# Designing a nanobody against a DUF3310 domain-containing protein

Target sequence: MSKRSDLWDAFARSVRDHINDYTVPQYGDYPDDLLEEFSAENCVRAIEKYVRRYGKNSRPGQAQLDMLKIAHYASEAYRKMGEENG

Starting nanobody, numbered sequentially along the chain: QVQLQESGGGLVQAGGSLRLSCAASGSISSISTADWDRQAPGKQRELVATIYDNGSTEYADSVKGRFTISRDNAKNTVYLQMNSLKPEDTAVYYCNADIDLPGGPEQLYWGQGTQVTVSS

The two are predicted to dock like this:
Amino acid sequence: MSKRSDLWDAFARSVRDHINDYTVPQYGDYPDDLLEEFSAENCVRAIEKYVRRYGKNSRPGQAQLDMLKIAHYASEAYRKMGEENG
Amino acid sequence: QVQLQESGGGLVQAGGSLRLSCAASGSISSISTADWDRQAPGKQRELVATIYDNGSTEYADSVKGRFTISRDNAKNTVYLQMNSLKPEDTAVYYCNADIDLPGGPEQLYWGQGTQVTVSS
Repeated sequence: MSKRSDLWDAFARSVRDHINDYTVPQYGDYPDDLLEEFSAENCVRAIEKYVRRYGKNSRPGQAQLDMLKIAHYASEAYRKMGEENG
Repeated sequence: QVQLQESGGGLVQAGGSLRLSCAASGSISSISTADWDRQAPGKQRELVATIYDNGSTEYADSVKGRFTISRDNAKNTVYLQMNSLKPEDTAVYYCNADIDLPGGPEQLYWGQGTQVTVSS
């Protein structure tokens, strides 16, 4: 166990909570959700969008929330890319 | 429930104009950051224009001065005004937007695209 992985675990819990509290109620849940319809390319474009708006969104807390979204889209892109190669 | 739908595409002569609309339907509170992208046959999708929640805008160099992105929150619609169109603007144009729903933080939605064809 490393202190670096402990920091990751804390972040990952925040991503998990955002998924359960907001993403699933809004998009539905795997495998019958809107997110399953996204291509890996759509997931990458979503990441690009949130990187581009860093520092340009006026809503309090939005930058941190965007990092949770980036992490979730990165995990989905990774999963979808693995399915394409499998 | 929430859907984005593009409209306003079509065939137009070089030098002409079109206005694309991207309407959000469903039970929504507002539209935040929105983009227009385009994809020509055999090419990768490219960013055309962005409007941020504070109203500021950004454009690809290839369309700067010719295209204008705007938002009408009363109609839950984002627009792309395209002037001085060129054959190289021929593409399927896609919108995407972060949309606020009642009771939750914003989430990203994608439109299905509208074809723009510019003939010489």

All structures and binding outcomes here were computed, not measured.

## D53T and D98S

With D53T and D98S in place, the binder was predicted to underperform its parent, the starting design. In CDR3, D98 had formed salt bridges with the target's K49, R53 and K69 and a hydrogen bond with Y50, whereas serine only grazed this site. In CDR2, T53 hydrogen-bonded to target N57 but gave up the aspartate's links to S58 and R59. Removing two acids from a basic surface may have been costly, though neither was tested alone.

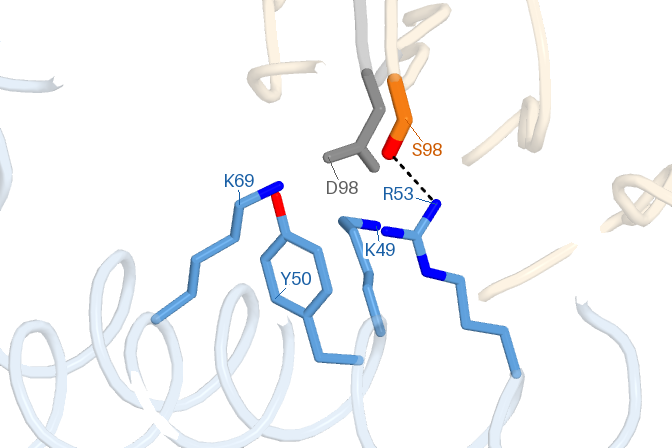
D98S beside target K49, Y50, R53 and K69, with the old side chain gray, the new one orange and target residues blue. Each close-up shows one of several predicted models, with close polar atoms joined by dashes; the text goes by what most predictions agree on, which may be fewer bonds.

## N54D

N54D was likely a wash, and the parent stayed. This CDR2 position barely reached the target's K56 with either side chain, and the added charge formed no salt bridge.

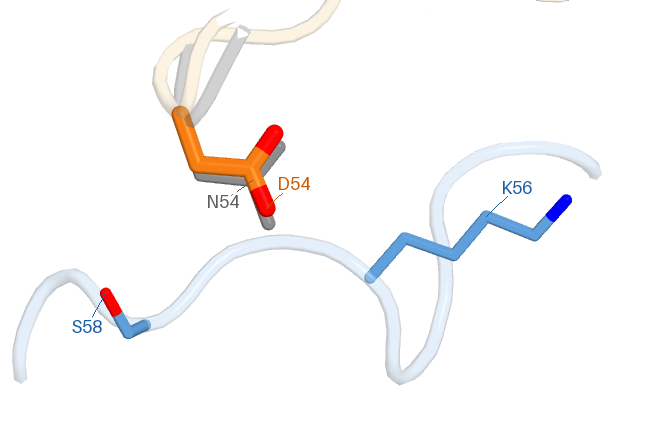
N54D near target K56 and S58.

## E106T

With E106T in place, predicted binding was weaker than for the parent. The CDR3 glutamate had paired with the target's R53, R59 and K69 and hydrogen-bonded to Q62. Threonine, short and neutral, kept only hydrogen bonds to K69. The salt bridges evidently outweighed any repulsion from nearby target D66.

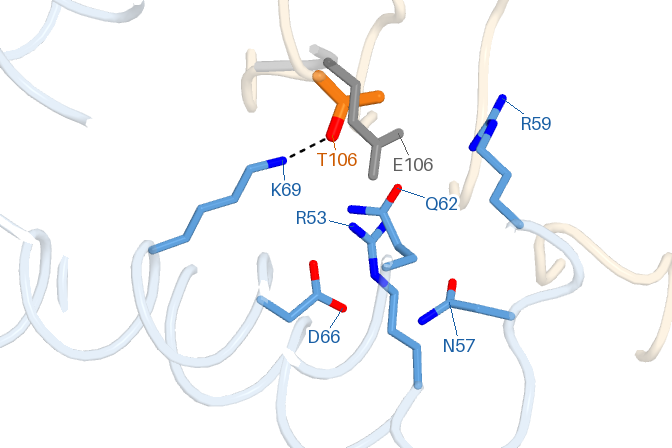
E106T among target R53, R59, Q62, D66 and K69.

## L101P and Q107L

Together, L101P and Q107L were favorable for modelled binding, and this mutant became the parent. Both lie in CDR3. Proline rested against the target's Q26 as leucine had, while L107 kept the glutamine's packing on Q26 and Y27 and also reached T23. The binder's Y109 gained a hydrogen bond to Q26, although its D35 lost a salt bridge to K49. A stiffer loop, better nonpolar packing or both could explain the gain.

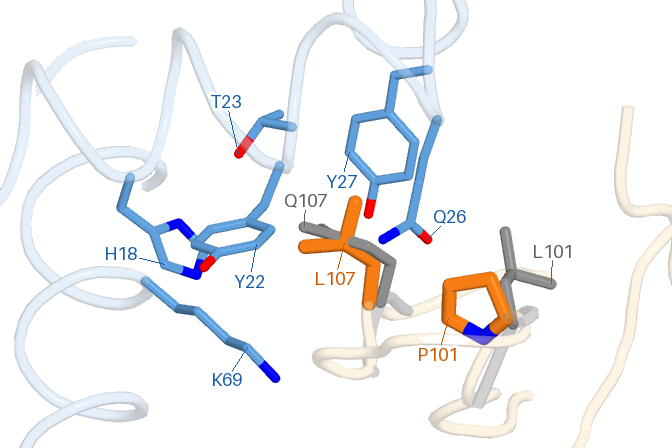
L101P and Q107L near target Y22, T23, Q26 and Y27.

## S32I

According to the structural model, S32I sharply decreased binding. The CDR1 serine had lain at the edge of the target's R53, N57 and R59. Isoleucine packed against R59, but the binder's D53 lost its salt bridge to that arginine, and CDR3 lost contacts with T23 and Q26. A bulky nonpolar group here probably disturbed the surrounding fit.

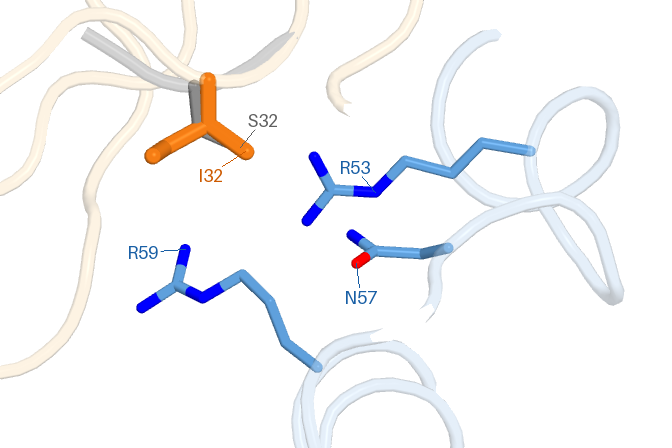
S32I beside target R53, N57 and R59.

## L107M and Y109E

The L107M/Y109E mutant was predicted to be a much weaker binder than the parent. Methionine retained the target's Q26 and Y27 but missed T23. Further along CDR3, Y109 had packed against target Y27 and L34 and hydrogen-bonded to Q26, while glutamate scarcely touched Y27. Both mutations thinned the packing on this patch.

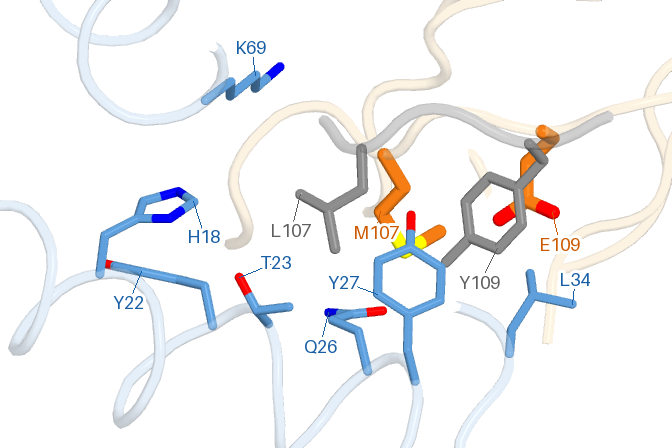
L107M and Y109E near target T23, Q26, Y27 and L34.

## P105N

With P105N in place, the binder outperformed the parent in the model and replaced it. Asparagine preserved this CDR3 position's packing on the target's Y22 and backbone hydrogen bond to Q26, and added a hydrogen bond to H18. Framework W110 gained contact with target L34, while the binder's Y109 lost its bond to Q26. The new bond may have helped, as may release from proline's backbone constraint.

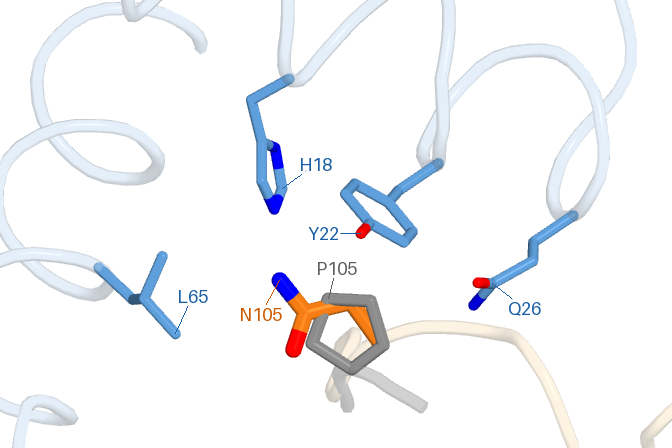
P105N beside target H18, Y22 and Q26.

## D35K and T50Q

The pair D35K and T50Q was likely a setback. In CDR1, D35 had formed a salt bridge with the target's R52; lysine instead lay against K49, bringing like charges together. Position 50 in CDR2 made little contact before or after. The binder's N96 and D98 also lost links to target K49 and K69, respectively. Charge reversal is the plausible cause, though it was not isolated.

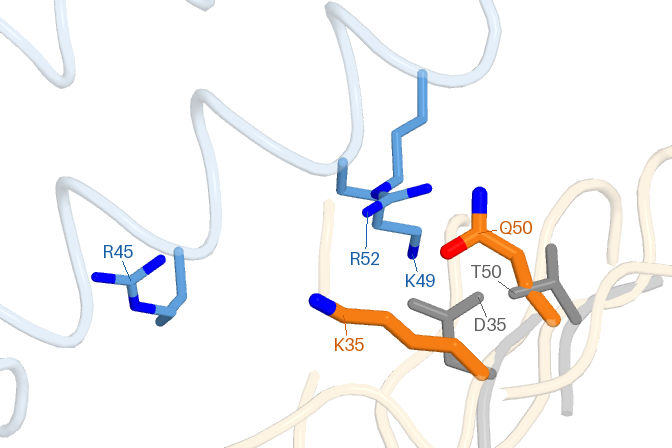
D35K and T50Q near target R45, K49 and R52.

## Y109E

With Y109E alone in place, computed binding was far weaker than for the parent. Glutamate hydrogen-bonded to the target's Y27 and still packed against it, but lost L34, as did the binder's W110. This mutation thus sufficed for a large drop without L107M, suggesting that the patch needed the ring's broad nonpolar surface.

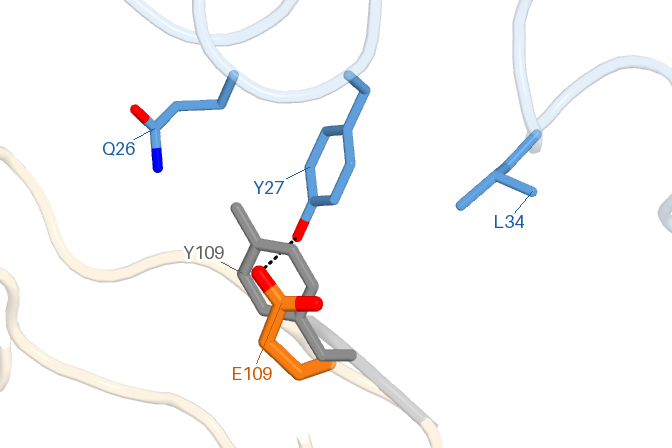
Y109E beside target Q26, Y27 and L34.

## D35K and N105I

Combined, D35K and N105I were predicted to be strongly unfavorable for binding. The mutations removed the acid that paired with the target's R52 and the amide that bonded to H18. The model could not place this mutant reliably, so no new contacts could explain the result or apportion it.

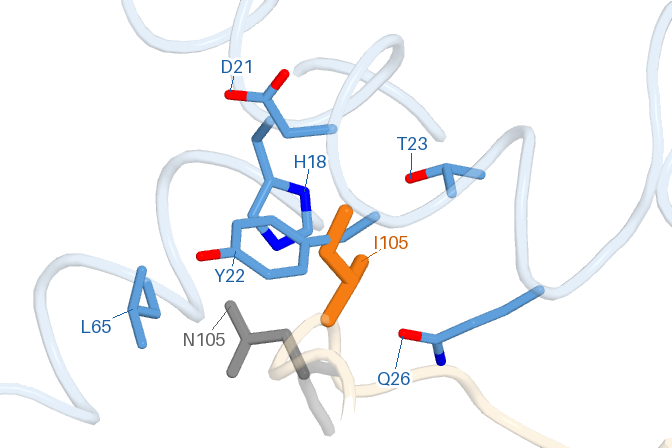
N105I laid onto the parent's pose, near target H18, Y22 and Q26.

## P101L and L107Q

According to the structural model, restoring the starting residues with P101L and L107Q greatly decreased binding. Position 101 still touched the target's Q26, but glutamine at 107 lost T23. The binder's S32 also lost a hydrogen bond to R53, and W110 its packing on L34. The reversal supported the value of P101 and L107 as a pair.

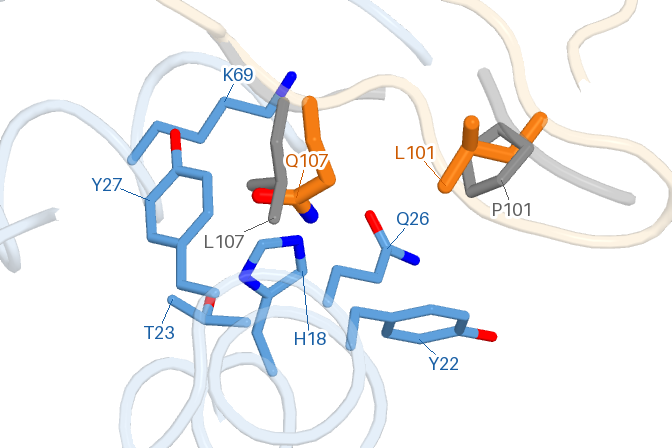
P101L and L107Q near target Y22, T23, Q26 and Y27.

## D98L and L108F

The D98L/L108F mutant was a weaker predicted binder than the parent. L98 packed against the target's K49, Y50 and R53 but made none of the aspartate's polar bonds. At CDR3 position 108, phenylalanine kept leucine's contacts with target Y27, A46 and K49 and added F38, R45 and Y73. Meanwhile, the binder's S32 and T33 lost hydrogen bonds to R53. The extra packing apparently did not repay the polar losses.

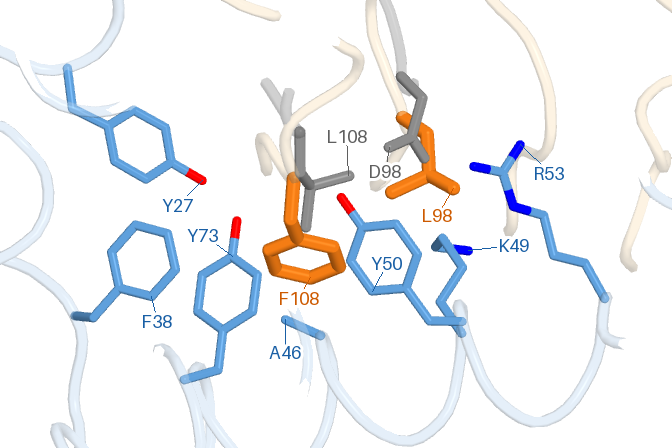
D98L and L108F among target Y27, F38, A46, K49, Y50 and R53.

## D98N

With D98N in place, the binder matched the parent in the model, and the mutation was not kept. Asparagine lost all the aspartate's salt bridges yet retained the hydrogen bond to the target's Y50. The charge therefore seemed dispensable. The Y50 bond, absent with serine and leucine, may have mattered more, although those mutants each carried a second change.

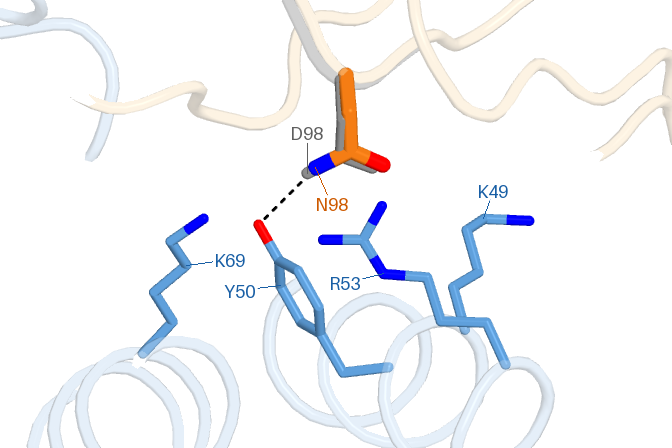
D98N beside target K49, Y50, R53 and K69.

## N54S and L107I

N54S with L107I was likely a step backward. S54 made no lasting contact, but the asparagine had made little. Isoleucine, branched closer to the backbone than leucine, kept the target's Q26 and Y27 and missed T23, as methionine and glutamine had. Side-chain shape at 107 may therefore matter, though N54S could have contributed.

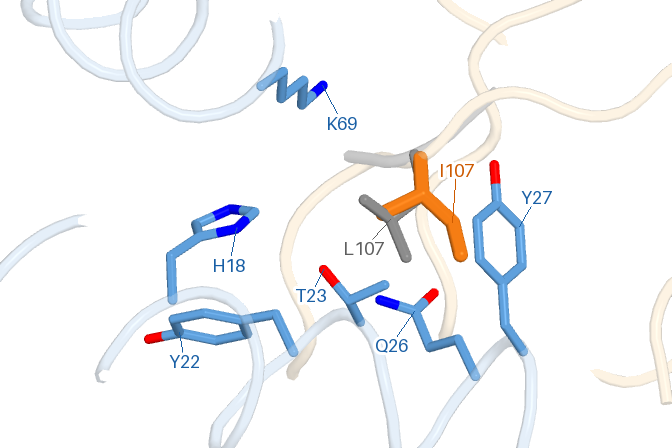
L107I near target T23, Q26 and Y27.

## N105G

With N105G in place, predicted binding was stronger than for the parent, and the mutation was carried forward. Glycine gave up the target's H18 and Y22 but kept the backbone hydrogen bond to Q26, and the binder's Y109 regained its own bond to Q26. Asparagine and glycine both adopt backbone angles closed to proline, so loop geometry may explain both gains better than side-chain contacts do.

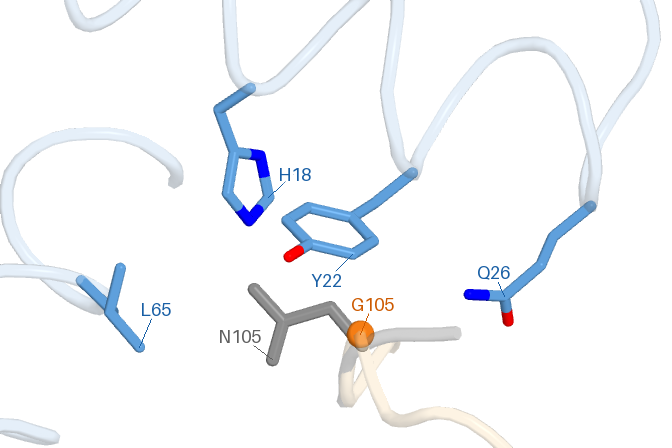
N105G beside target H18, Y22 and Q26.

## S32D and G104L

Together, S32D and G104L were unfavorable for modelled binding. D32 replaced serine's hydrogen bond to the target's R53 with salt bridges to R53 and R59, and L104 in CDR3 packed on Q26, which glycine had only brushed. However, the binder's T33 lost its hold on R53, and D98 its salt bridge to K69. The new contacts may have displaced existing ones, or the loop may have needed its glycine.

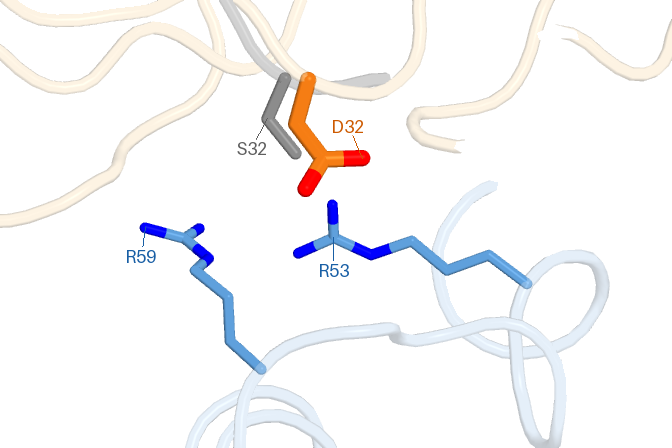
S32D beside target R53 and R59.

## T33D and D98N

According to the structural model, T33D with D98N increased binding, and both were kept. In CDR1, threonine had hydrogen-bonded to the target's R53; aspartate formed salt bridges with both K49 and R53. N98 gave up salt bridges to R53 and K69 but held on to Y50. Since D98N alone had been neutral in an earlier parent, T33D probably drove the gain, although it may have depended on losing the other charge.

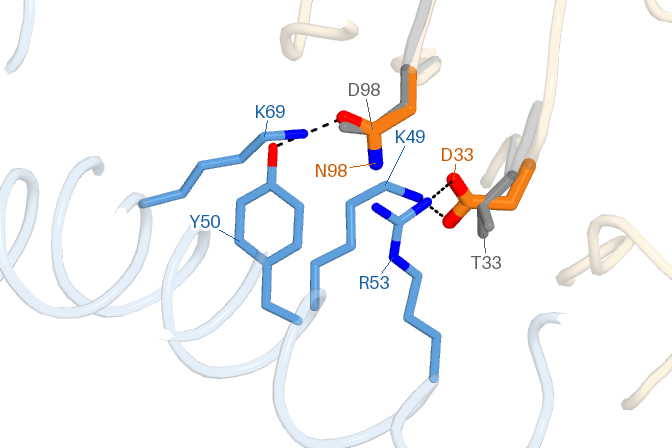
T33D and D98N among target K49, Y50, R53 and K69.

## The final design and the target's preferences

This last mutant was the best overall. It carried T33D, D98N, L101P, P105G and Q107L, had a confidently modelled interface, and was predicted to bind far better than the starting design.

Final sequence: QVQLQESGGGLVQAGGSLRLSCAASGSISSISDADWDRQAPGKQRELVATIYDNGSTEYADSVKGRFTISRDNAKNTVYLQMNSLKPEDTAVYYCNANIDPPGGGELLYWGQGTQVTVSS

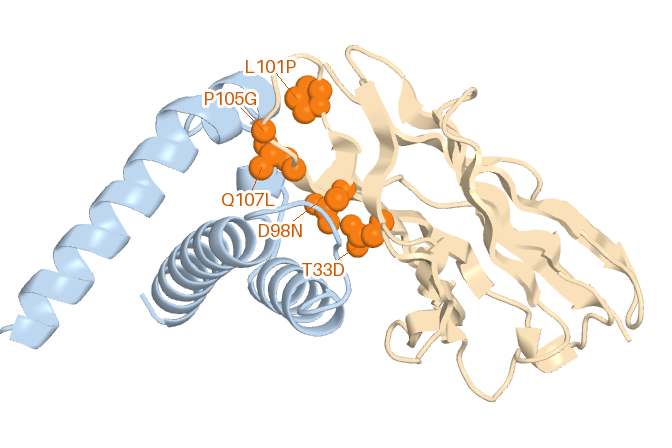
The final complex, with the target pale blue, the binder pale orange and side chains that differ from the start as orange spheres.

The predictions favored well-placed acids against the target's basic surface. The binder's D33 and D35 paired with K49, R52 and R53, and its E106 with R53, R59 and K69. The binder's E58 and D100 added salt bridges but were never varied. Position 98 appeared to need a hydrogen-bonding partner for target Y50 more than a charge.

Against the target's T23, Q26, Y27 and L34, the predictions favored nonpolar packing from the binder's L107 and Y109, supported by L108 and W110. They also favored proline at 101 alongside L107, and glycine at 105.

On the binder, they argued against bulk at 32, loss of the acid at 106 and glutamate in place of the ring at 109. Lysine at 35, tested only alongside other mutations, also looked best avoided.